# Mutating a nanobody against SsrA-binding protein

The starting design is a nanobody that lies across strands and a neighbouring helix of its target, SsrA-binding protein from Campylobacterota. Every structure and change in binding described here is predicted, not measured.

Target sequence: MSINLIAKNKKAYHNYEILEKFEAGIVLQGAEVKALRAKRANLNDAYCRFIKGELHLINAHIAHLDTTNTNYSRDTRSPRKLLLHKKELNKLHDAIEKEGFTIVPLSLYFNARNLAKVSIAIGRGKQLHDKRETLKKRTQEREAQQAMKNYNR

Starting nanobody: QVQLVESGGGLVQAGDSLRLSCAASGRSSSSKAMGWFRQALGKEREFVAVIFWKTDSTYYTDSVKGRFTISRDNAKNTVYLQMNSLKPEDTAVYYCARLANTRSLSGGSRDDDDYWGQGTQVTVSS

The two are predicted to dock like this:
């Protein structure tokens, strides 16, 4: 049985030092599942954040297909809840809050049981003294806050 | 100044277990963590496992997760790496490190405030 890759975060290993990997489920709408079957997704600008105690994939692009009613579809870059065991969520939360790590999405795929999954990892930015890393964190924080406002509407 | 001495390396067969020790001596530092790294012939040094002092949190590179366990004995100022189900791919020089921050965790670079041991050879034959 094989893994069916949908998208890779092409720059993840370039930008981050990867320590420990996890497989997460992802909460999708039906139209988004169809888009993933067509491989219409992009992870290159995506990141992970905790929102109200749950881990979310932020700024990942999943396209709208022509058969999708756009009046009922969420934004193509809407936050998407990631599903992990409670023990895994606690470890990821502690990695961020206690040790200062980042959670990096690596790939999106259908597993051997044909379920949509996201490979995520605990990592750290390779250029910690770089002002670009500081600006990136500010941008991601603003994007997460804006996405949370839209999500709660 | 901190001195780190690794021990417990050797030649074993695939499937065997081995326990590495890293004894630290010298003055206390502001280190956050202690870890194990390895370098195979012709490859860059890579992160294996780390344990943080304040939280006892542990993290592992994916290729050793579930097989290796890092632990510590504060009374002896010693960190251990229990390596189970060893594979030929685990063959490398294993380095113990005392880390001031997490910059060096994925290997390939060094922080001036980190302390490193001399390394111990682990060879796993098929």

Numbering runs sequentially along each chain, with no antibody scheme, and residues are the binder's unless marked as the target's.

In CDR2, Phe52 and Tyr59 rest on target Glu99 and Phe101, with Tyr59 also reaching target Lys91, Ala95 and Ile122. Framework Phe47 covers target Leu19, and Lys65 forms a salt bridge with target Glu20. CDR3 meets target Glu17, Leu19, Phe101 and Arg124. Each variant is made from, and compared with, the best design so far, called the parent.

## Variant 1

How would binding shift if the nanobody took on Thr55Ile + Ser106Asn?

Result: It is predicted to weaken greatly. In the parent, Thr55 leans on target Lys98 and hydrogen-bonds to target Glu99, while Ser106 touches target Glu17. Isoleucine lacks the hydroxyl for that bond, and asparagine needs more room than serine. Either could matter, but the variant cannot be placed reliably on the target.

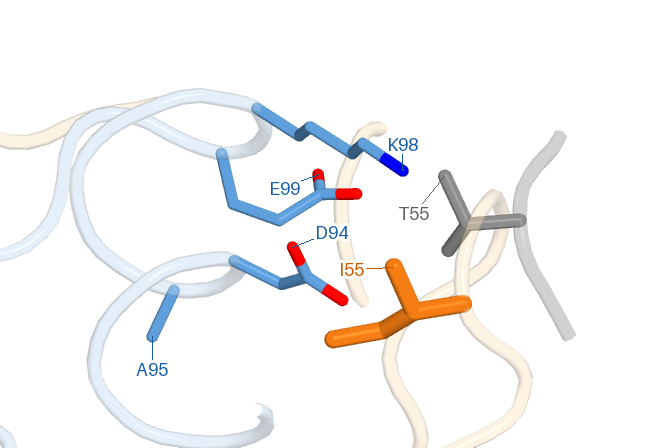
Thr55Ile near target Lys98 and Glu99, with the old side chain gray, the new one orange and target residues blue. Throughout, dashed lines are the polar contacts of just the one model drawn; the text goes by what most predictions agree on, which may be fewer bonds.

## Variant 2

Tighter or looser binding after Phe52Leu + Tyr59Pro?

Result: Much looser, by prediction. Both aromatic rings that met target Glu99 and Phe101 are gone, and no dependable binding position emerges. The smaller replacements probably cover this patch poorly, and proline may also distort the CDR2 backbone.

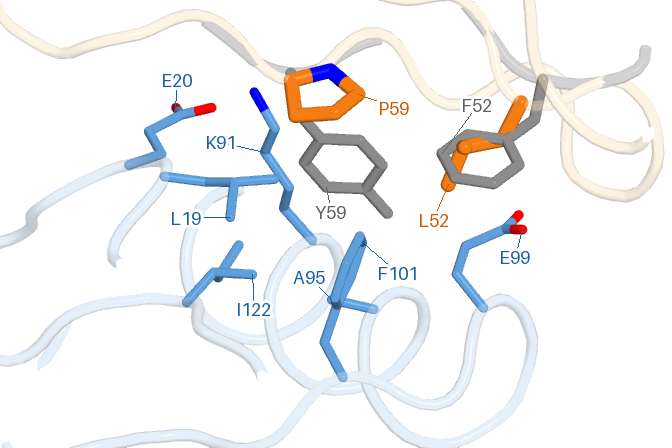
Phe52Leu + Tyr59Pro, overlaid on the parent's pose, with target Ala95, Glu99, Phe101 and Ile122.

## Variant 3

Does Phe52Arg + Tyr59Asn + Leu105Arg sacrifice binding strength?

Result: Yes, a great deal of predicted strength is lost. All three original side chains touch target Phe101, and Leu105 also meets target Leu19. Charged or polar groups are costly to bury against such greasy residues, a plausible explanation, although the new complex is too uncertain to inspect.

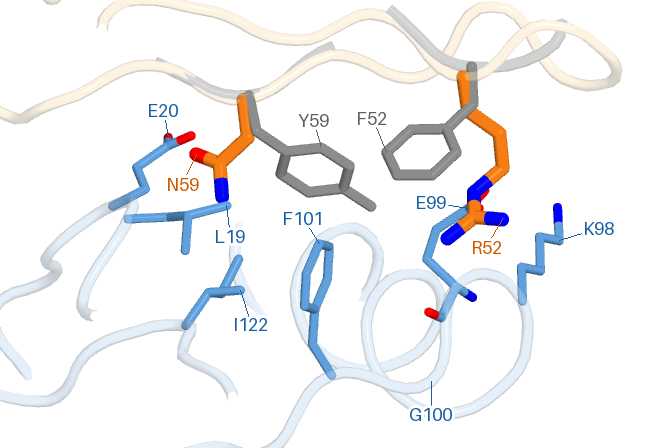
Phe52Arg + Tyr59Asn, overlaid on the parent's pose, with target Leu19, Glu99 and Phe101.

## Variant 4

Does Thr102Leu + Arg103Gly affect how the nanobody binds?

Result: It seems to: modelled binding weakens sharply. Thr102 sits against target Phe101 and hydrogen-bonds to target Arg124, whereas Arg103 only grazes target Arg124 and Leu128. Leucine removes a hydroxyl and glycine loosens the loop. Their effects cannot be separated here, and the variant has no trustworthy placement.

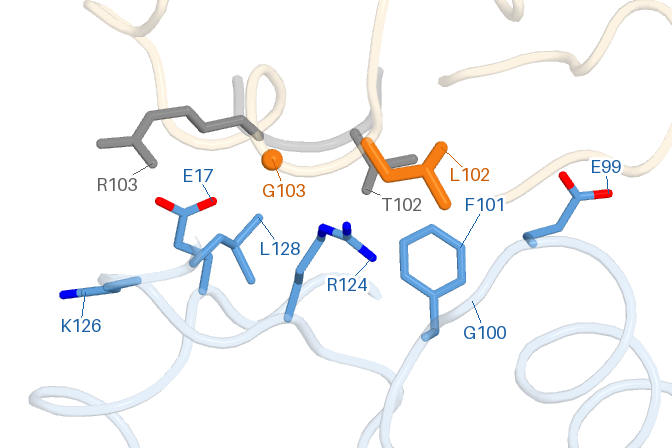
Thr102Leu + Arg103Gly, overlaid on the parent's pose, with target Phe101, Arg124 and Leu128.

## Variant 5

Is Phe52Tyr + Thr102Trp harmful or helpful?

Result: Very harmful, according to the prediction. Phe52 and Thr102 both lie against target Phe101. The first gains a hydroxyl, and the second trades its hydroxyl for a bulky double ring. Crowding is a reasonable guess, though no clear structure emerges to confirm it.

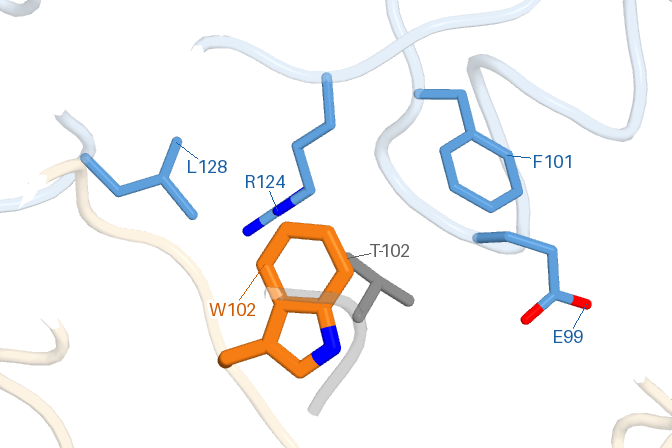
Thr102Trp, overlaid on the parent's pose, with target Phe101 and Arg124.

## Variant 6

Verdict on Ser104Gly + Asp112Glu?

Result: Highly beneficial to predicted binding. Ser104 has no lasting contact, but Gly104 hydrogen-bonds through its backbone to target Glu17. Neighbouring Arg103 now bonds to the backbone of target Gly125 and settles against target Arg124 despite their like charges, while Leu105 leaves target Phe101.

Glycine permits backbone angles that other residues resist, which may let CDR3 fit more closely. Position 112 makes no stable contact before or after, though neither mutation is tested alone. Both carry forward in the new parent.

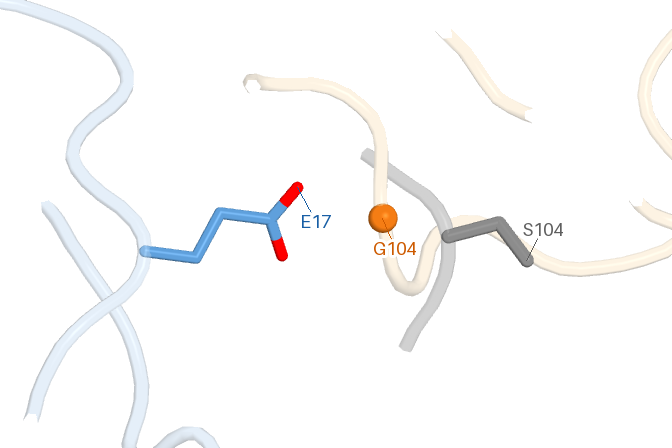
Ser104Gly with target Glu17.

## Variant 7

How would binding shift with Gly104Phe + Ser106Phe?

Result: It is expected to weaken greatly. Phe104 finds target Leu19, and Phe106 lies against target Glu17, Arg124 and Lys126. However, the parent's backbone hydrogen bonds from positions 104, 105 and 106 to target Glu17 disappear, as does the bond from Arg103 to target Gly125. Extra packing apparently cannot repay the loss of this polar network.

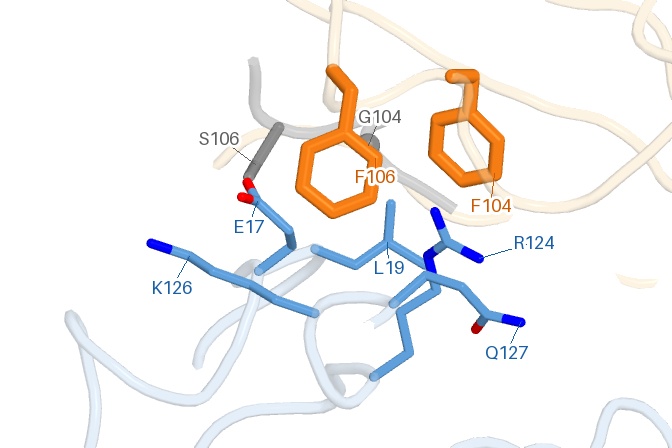
Gly104Phe + Ser106Phe with target Glu17, Leu19 and Arg124, the parent overlaid on the new pose.

## Variant 8

Tighter or looser binding after Thr55Asp + Arg103Glu?

Result: Far looser, as computed. Aspartate would put a negative charge where Thr55 hydrogen-bonds to the acidic target Glu99. Glu103 might seem a good partner for target Arg124, but it replaces an arginine that also engages target Gly125 and Leu128. With no credible complex to examine, the blame remains unassigned.

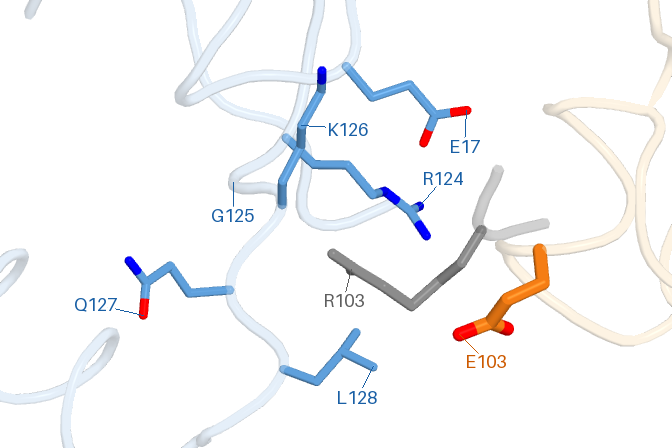
Arg103Glu, overlaid on the parent's pose, with target Arg124, Gly125 and Leu128.

## Variant 9

Does Ser57Thr + Gly104Arg + Gly107Arg sacrifice binding strength?

Result: Yes, predicted strength falls steeply. Ser57 hydrogen-bonds to target Glu99, whereas Thr57 merely brushes target Asp94. Arg104 gives up the backbone bond to target Glu17, and position 107 still finds no steady partner. The nanobody shifts, also losing hydrogen bonds to target Arg124 and Gly125, which suggests that the added bulk unseats both loops.

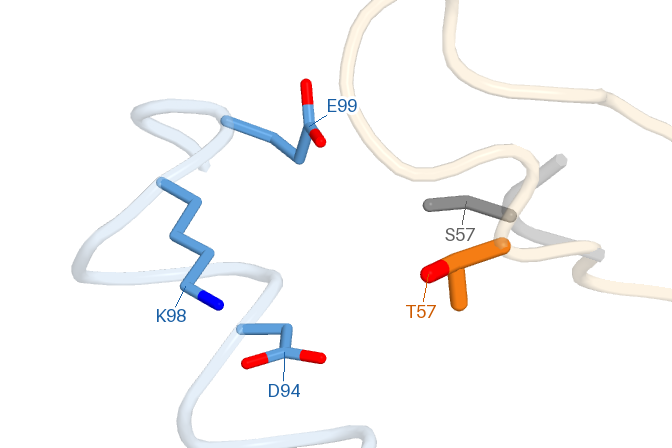
Ser57Thr with target Asp94, Lys98 and Glu99.

## Variant 10

Does Ser57Glu + Gly104Arg affect how the nanobody binds?

Result: It seems to: predicted binding is much weaker. The replaced residues hydrogen-bond to target Glu99 and Glu17, respectively. Glu57 could repel target Glu99, and Arg104 could deny the loop a shape that glycine allows, but the variant's position on the target is unresolved.

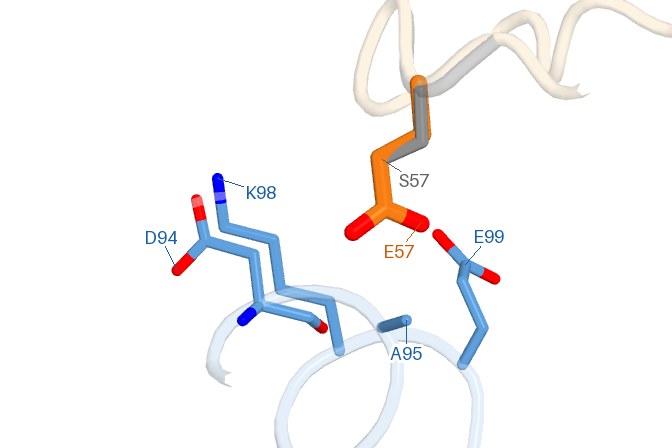
Ser57Glu, overlaid on the parent's pose, with target Lys98 and Glu99.

## Variant 11

Is Thr55Trp + Thr58Asp harmful or helpful?

Result: Severely harmful to modelled binding. Thr55 hydrogen-bonds to target Glu99, and the backbone of Thr58 to target Lys91. Aspartate could in principle suit that lysine, while tryptophan may be too large to sit against the helix. No reliable arrangement is found to test either idea.

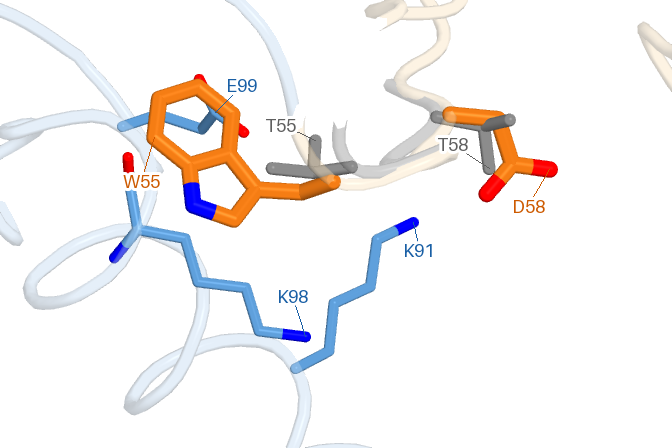
Thr55Trp + Thr58Asp, overlaid on the parent's pose, with target Lys91, Lys98 and Glu99.

## Variant 12

Verdict on Trp53Leu + Arg103Lys + Gly104Ser?

Result: Detrimental to predicted binding. Lys103 keeps arginine's charge but loses its hold on target Arg124, Gly125 and Leu128. With serine back at 104, the backbone bonds from positions 104 through 106 to target Glu17 vanish, consistent with a preference for glycine. Position 53 makes no stable contact either way, though Ser57 loses its bond to target Glu99.

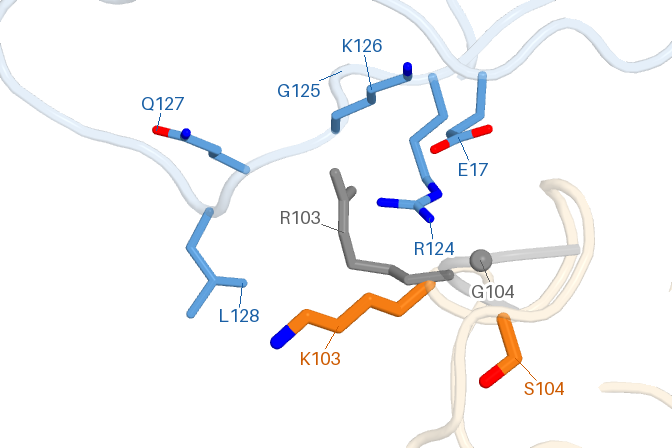
Arg103Lys + Gly104Ser with target Glu17, Arg124 and Gly125.

## Variant 13

How would binding shift with Ser57Arg + Thr102Phe + Gly104Phe?

Result: It is predicted to weaken greatly. Arg57 forms a salt bridge with target Asp94, and Phe102 covers target Leu19 and Phe101. Yet the nanobody moves, the mutated positions lose their hydrogen bonds to target Glu99, Arg124 and Glu17, and Arg103 loses its packing and its bond to target Gly125. Attractive new contacts seem to come at the expense of the overall fit.

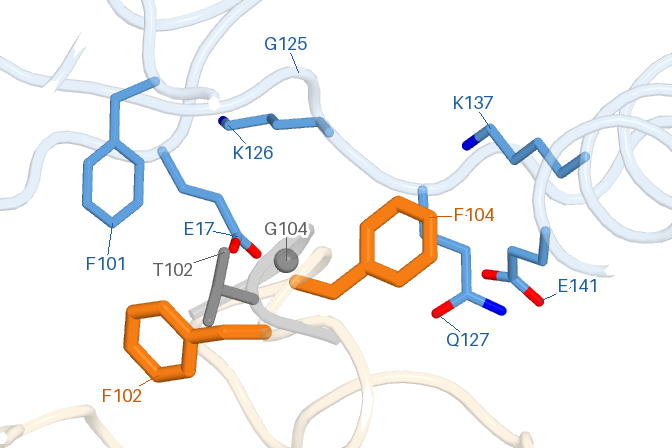
Thr102Phe + Gly104Phe with target Glu17, Phe101 and Gly125, the parent overlaid on the new pose.

## Variant 14

Tighter or looser binding after Phe52Met + Arg103Gly + Glu112Ser?

Result: Tighter, by prediction. Flexible, nonpolar Met52 keeps the packing against target Glu99 and Phe101. Gly103 bonds backbone to backbone with target Gly125 and removes a positive charge beside target Arg124, probably easing repulsion. Position 112 remains without a steady partner.

As the nanobody resettles, Lys32 and Thr55 pack against target Glu99, and Phe37 against target Glu17. Thr55 leaves target Lys98, Tyr59 leaves target Glu99, and Asp62 leaves target Lys21. No single mutation can take the credit, and Arg103Gly also appears in the much weaker variant 4, so context seems to matter. All three carry forward in the new parent.

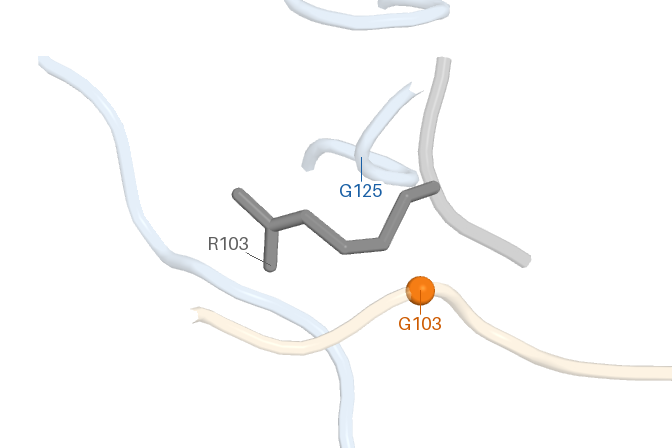
Arg103Gly with target Gly125, the earlier binder overlaid on the new pose.

## Variant 15

Does Asn101Gly + Gly107Lys + Ser109Asn sacrifice binding strength?

Result: Yes, computed strength drops. Position 101 keeps its backbone bond to target Arg124, while positions 107 and 109 lose only glancing contacts with target Lys137 and Gln127. These small differences do not readily explain the decline.

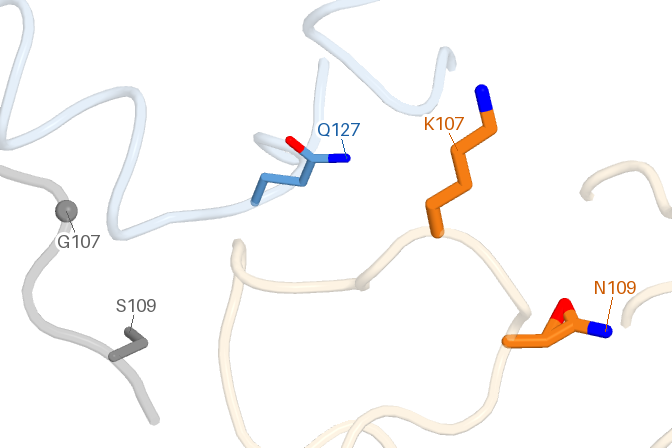
Gly107Lys + Ser109Asn with target Gln127, the parent overlaid on the new pose.

## Variant 16

Does Asn101Ser + Thr102Leu affect how the nanobody binds?

Result: It seems to: modelled binding weakens sharply. Ser101 retains the backbone bond to target Arg124. Leu102 still touches target Phe101 but lacks threonine's hydrogen bonds to the backbone of target Glu99 and Gly100. The nanobody shifts, and Lys32 leaves target Glu99. The missing hydroxyl is a likely cause, as every variant replacing Thr102 fares badly, though always alongside other mutations.

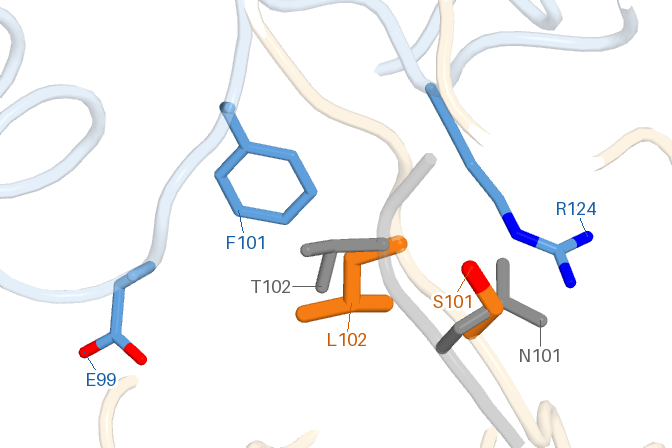
Asn101Ser + Thr102Leu with target Glu99, Phe101 and Arg124, the parent overlaid on the new pose.

## Variant 17

Is Ala100Gly + Gly103Leu + Arg110Glu harmful or helpful?

Result: Very harmful to predicted binding. Leu103 loses the backbone bond to target Gly125, and Glu110 loses arginine's contact with target Gln127. In the shifted complex, Gly100 takes over from Asn101 in bonding to target Arg124, and Lys32 from Thr102 in bonding to target Glu99. These exchanges apparently fail to compensate for the disturbed CDR3.

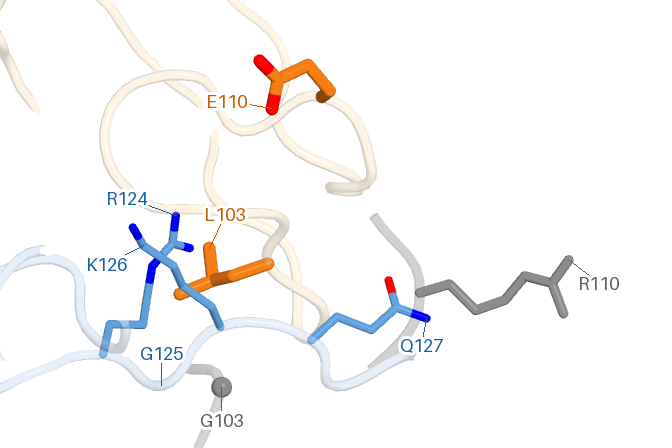
Gly103Leu + Arg110Glu with target Gly125 and Gln127, the parent overlaid on the new pose.

## What does this target want from a binder?

The best design overall is variant 14, predicted to bind far better than the start. Its net mutations are Phe52Met + Arg103Gly + Ser104Gly + Asp112Ser, and its interface is modelled with confidence.

Final nanobody: QVQLVESGGGLVQAGDSLRLSCAASGRSSSSKAMGWFRQALGKEREFVAVIMWKTDSTYYTDSVKGRFTISRDNAKNTVYLQMNSLKPEDTAVYYCARLANTGGLSGGSRDSDDYWGQGTQVTVSS

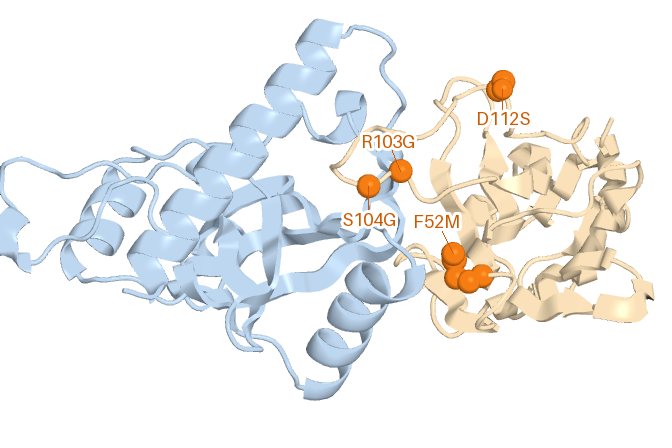
The final complex, with the target pale blue, the nanobody pale orange and side chains that differ from the start as orange spheres.

The predictions favor nonpolar cover for target Leu19, Phe101 and Ile122, supplied by aromatic Phe47 and Tyr59 together with methionine or phenylalanine at 52. Around target Glu99, they favor small hydroxyl-bearing residues: Thr55, Ser57 and Thr102.

In CDR3, they favor glycine at 103 and 104, probably because it lets the loop's backbone approach the target, where Asn101 and Gly103 bond to target Arg124 and Gly125. Salt bridges complete the interface, joining Arg45 to target Glu17, Lys65 to target Glu20 and Asp114 to target Arg124, although no variant tests them.

Because the mutations always come in groups, these preferences are inferences. On that evidence, the predictions favor keeping charges off the greasy patch, acids away from target Glu99, and bulky hydrophobic residues out of positions 55 and 102 through 104, even where they offer new packing.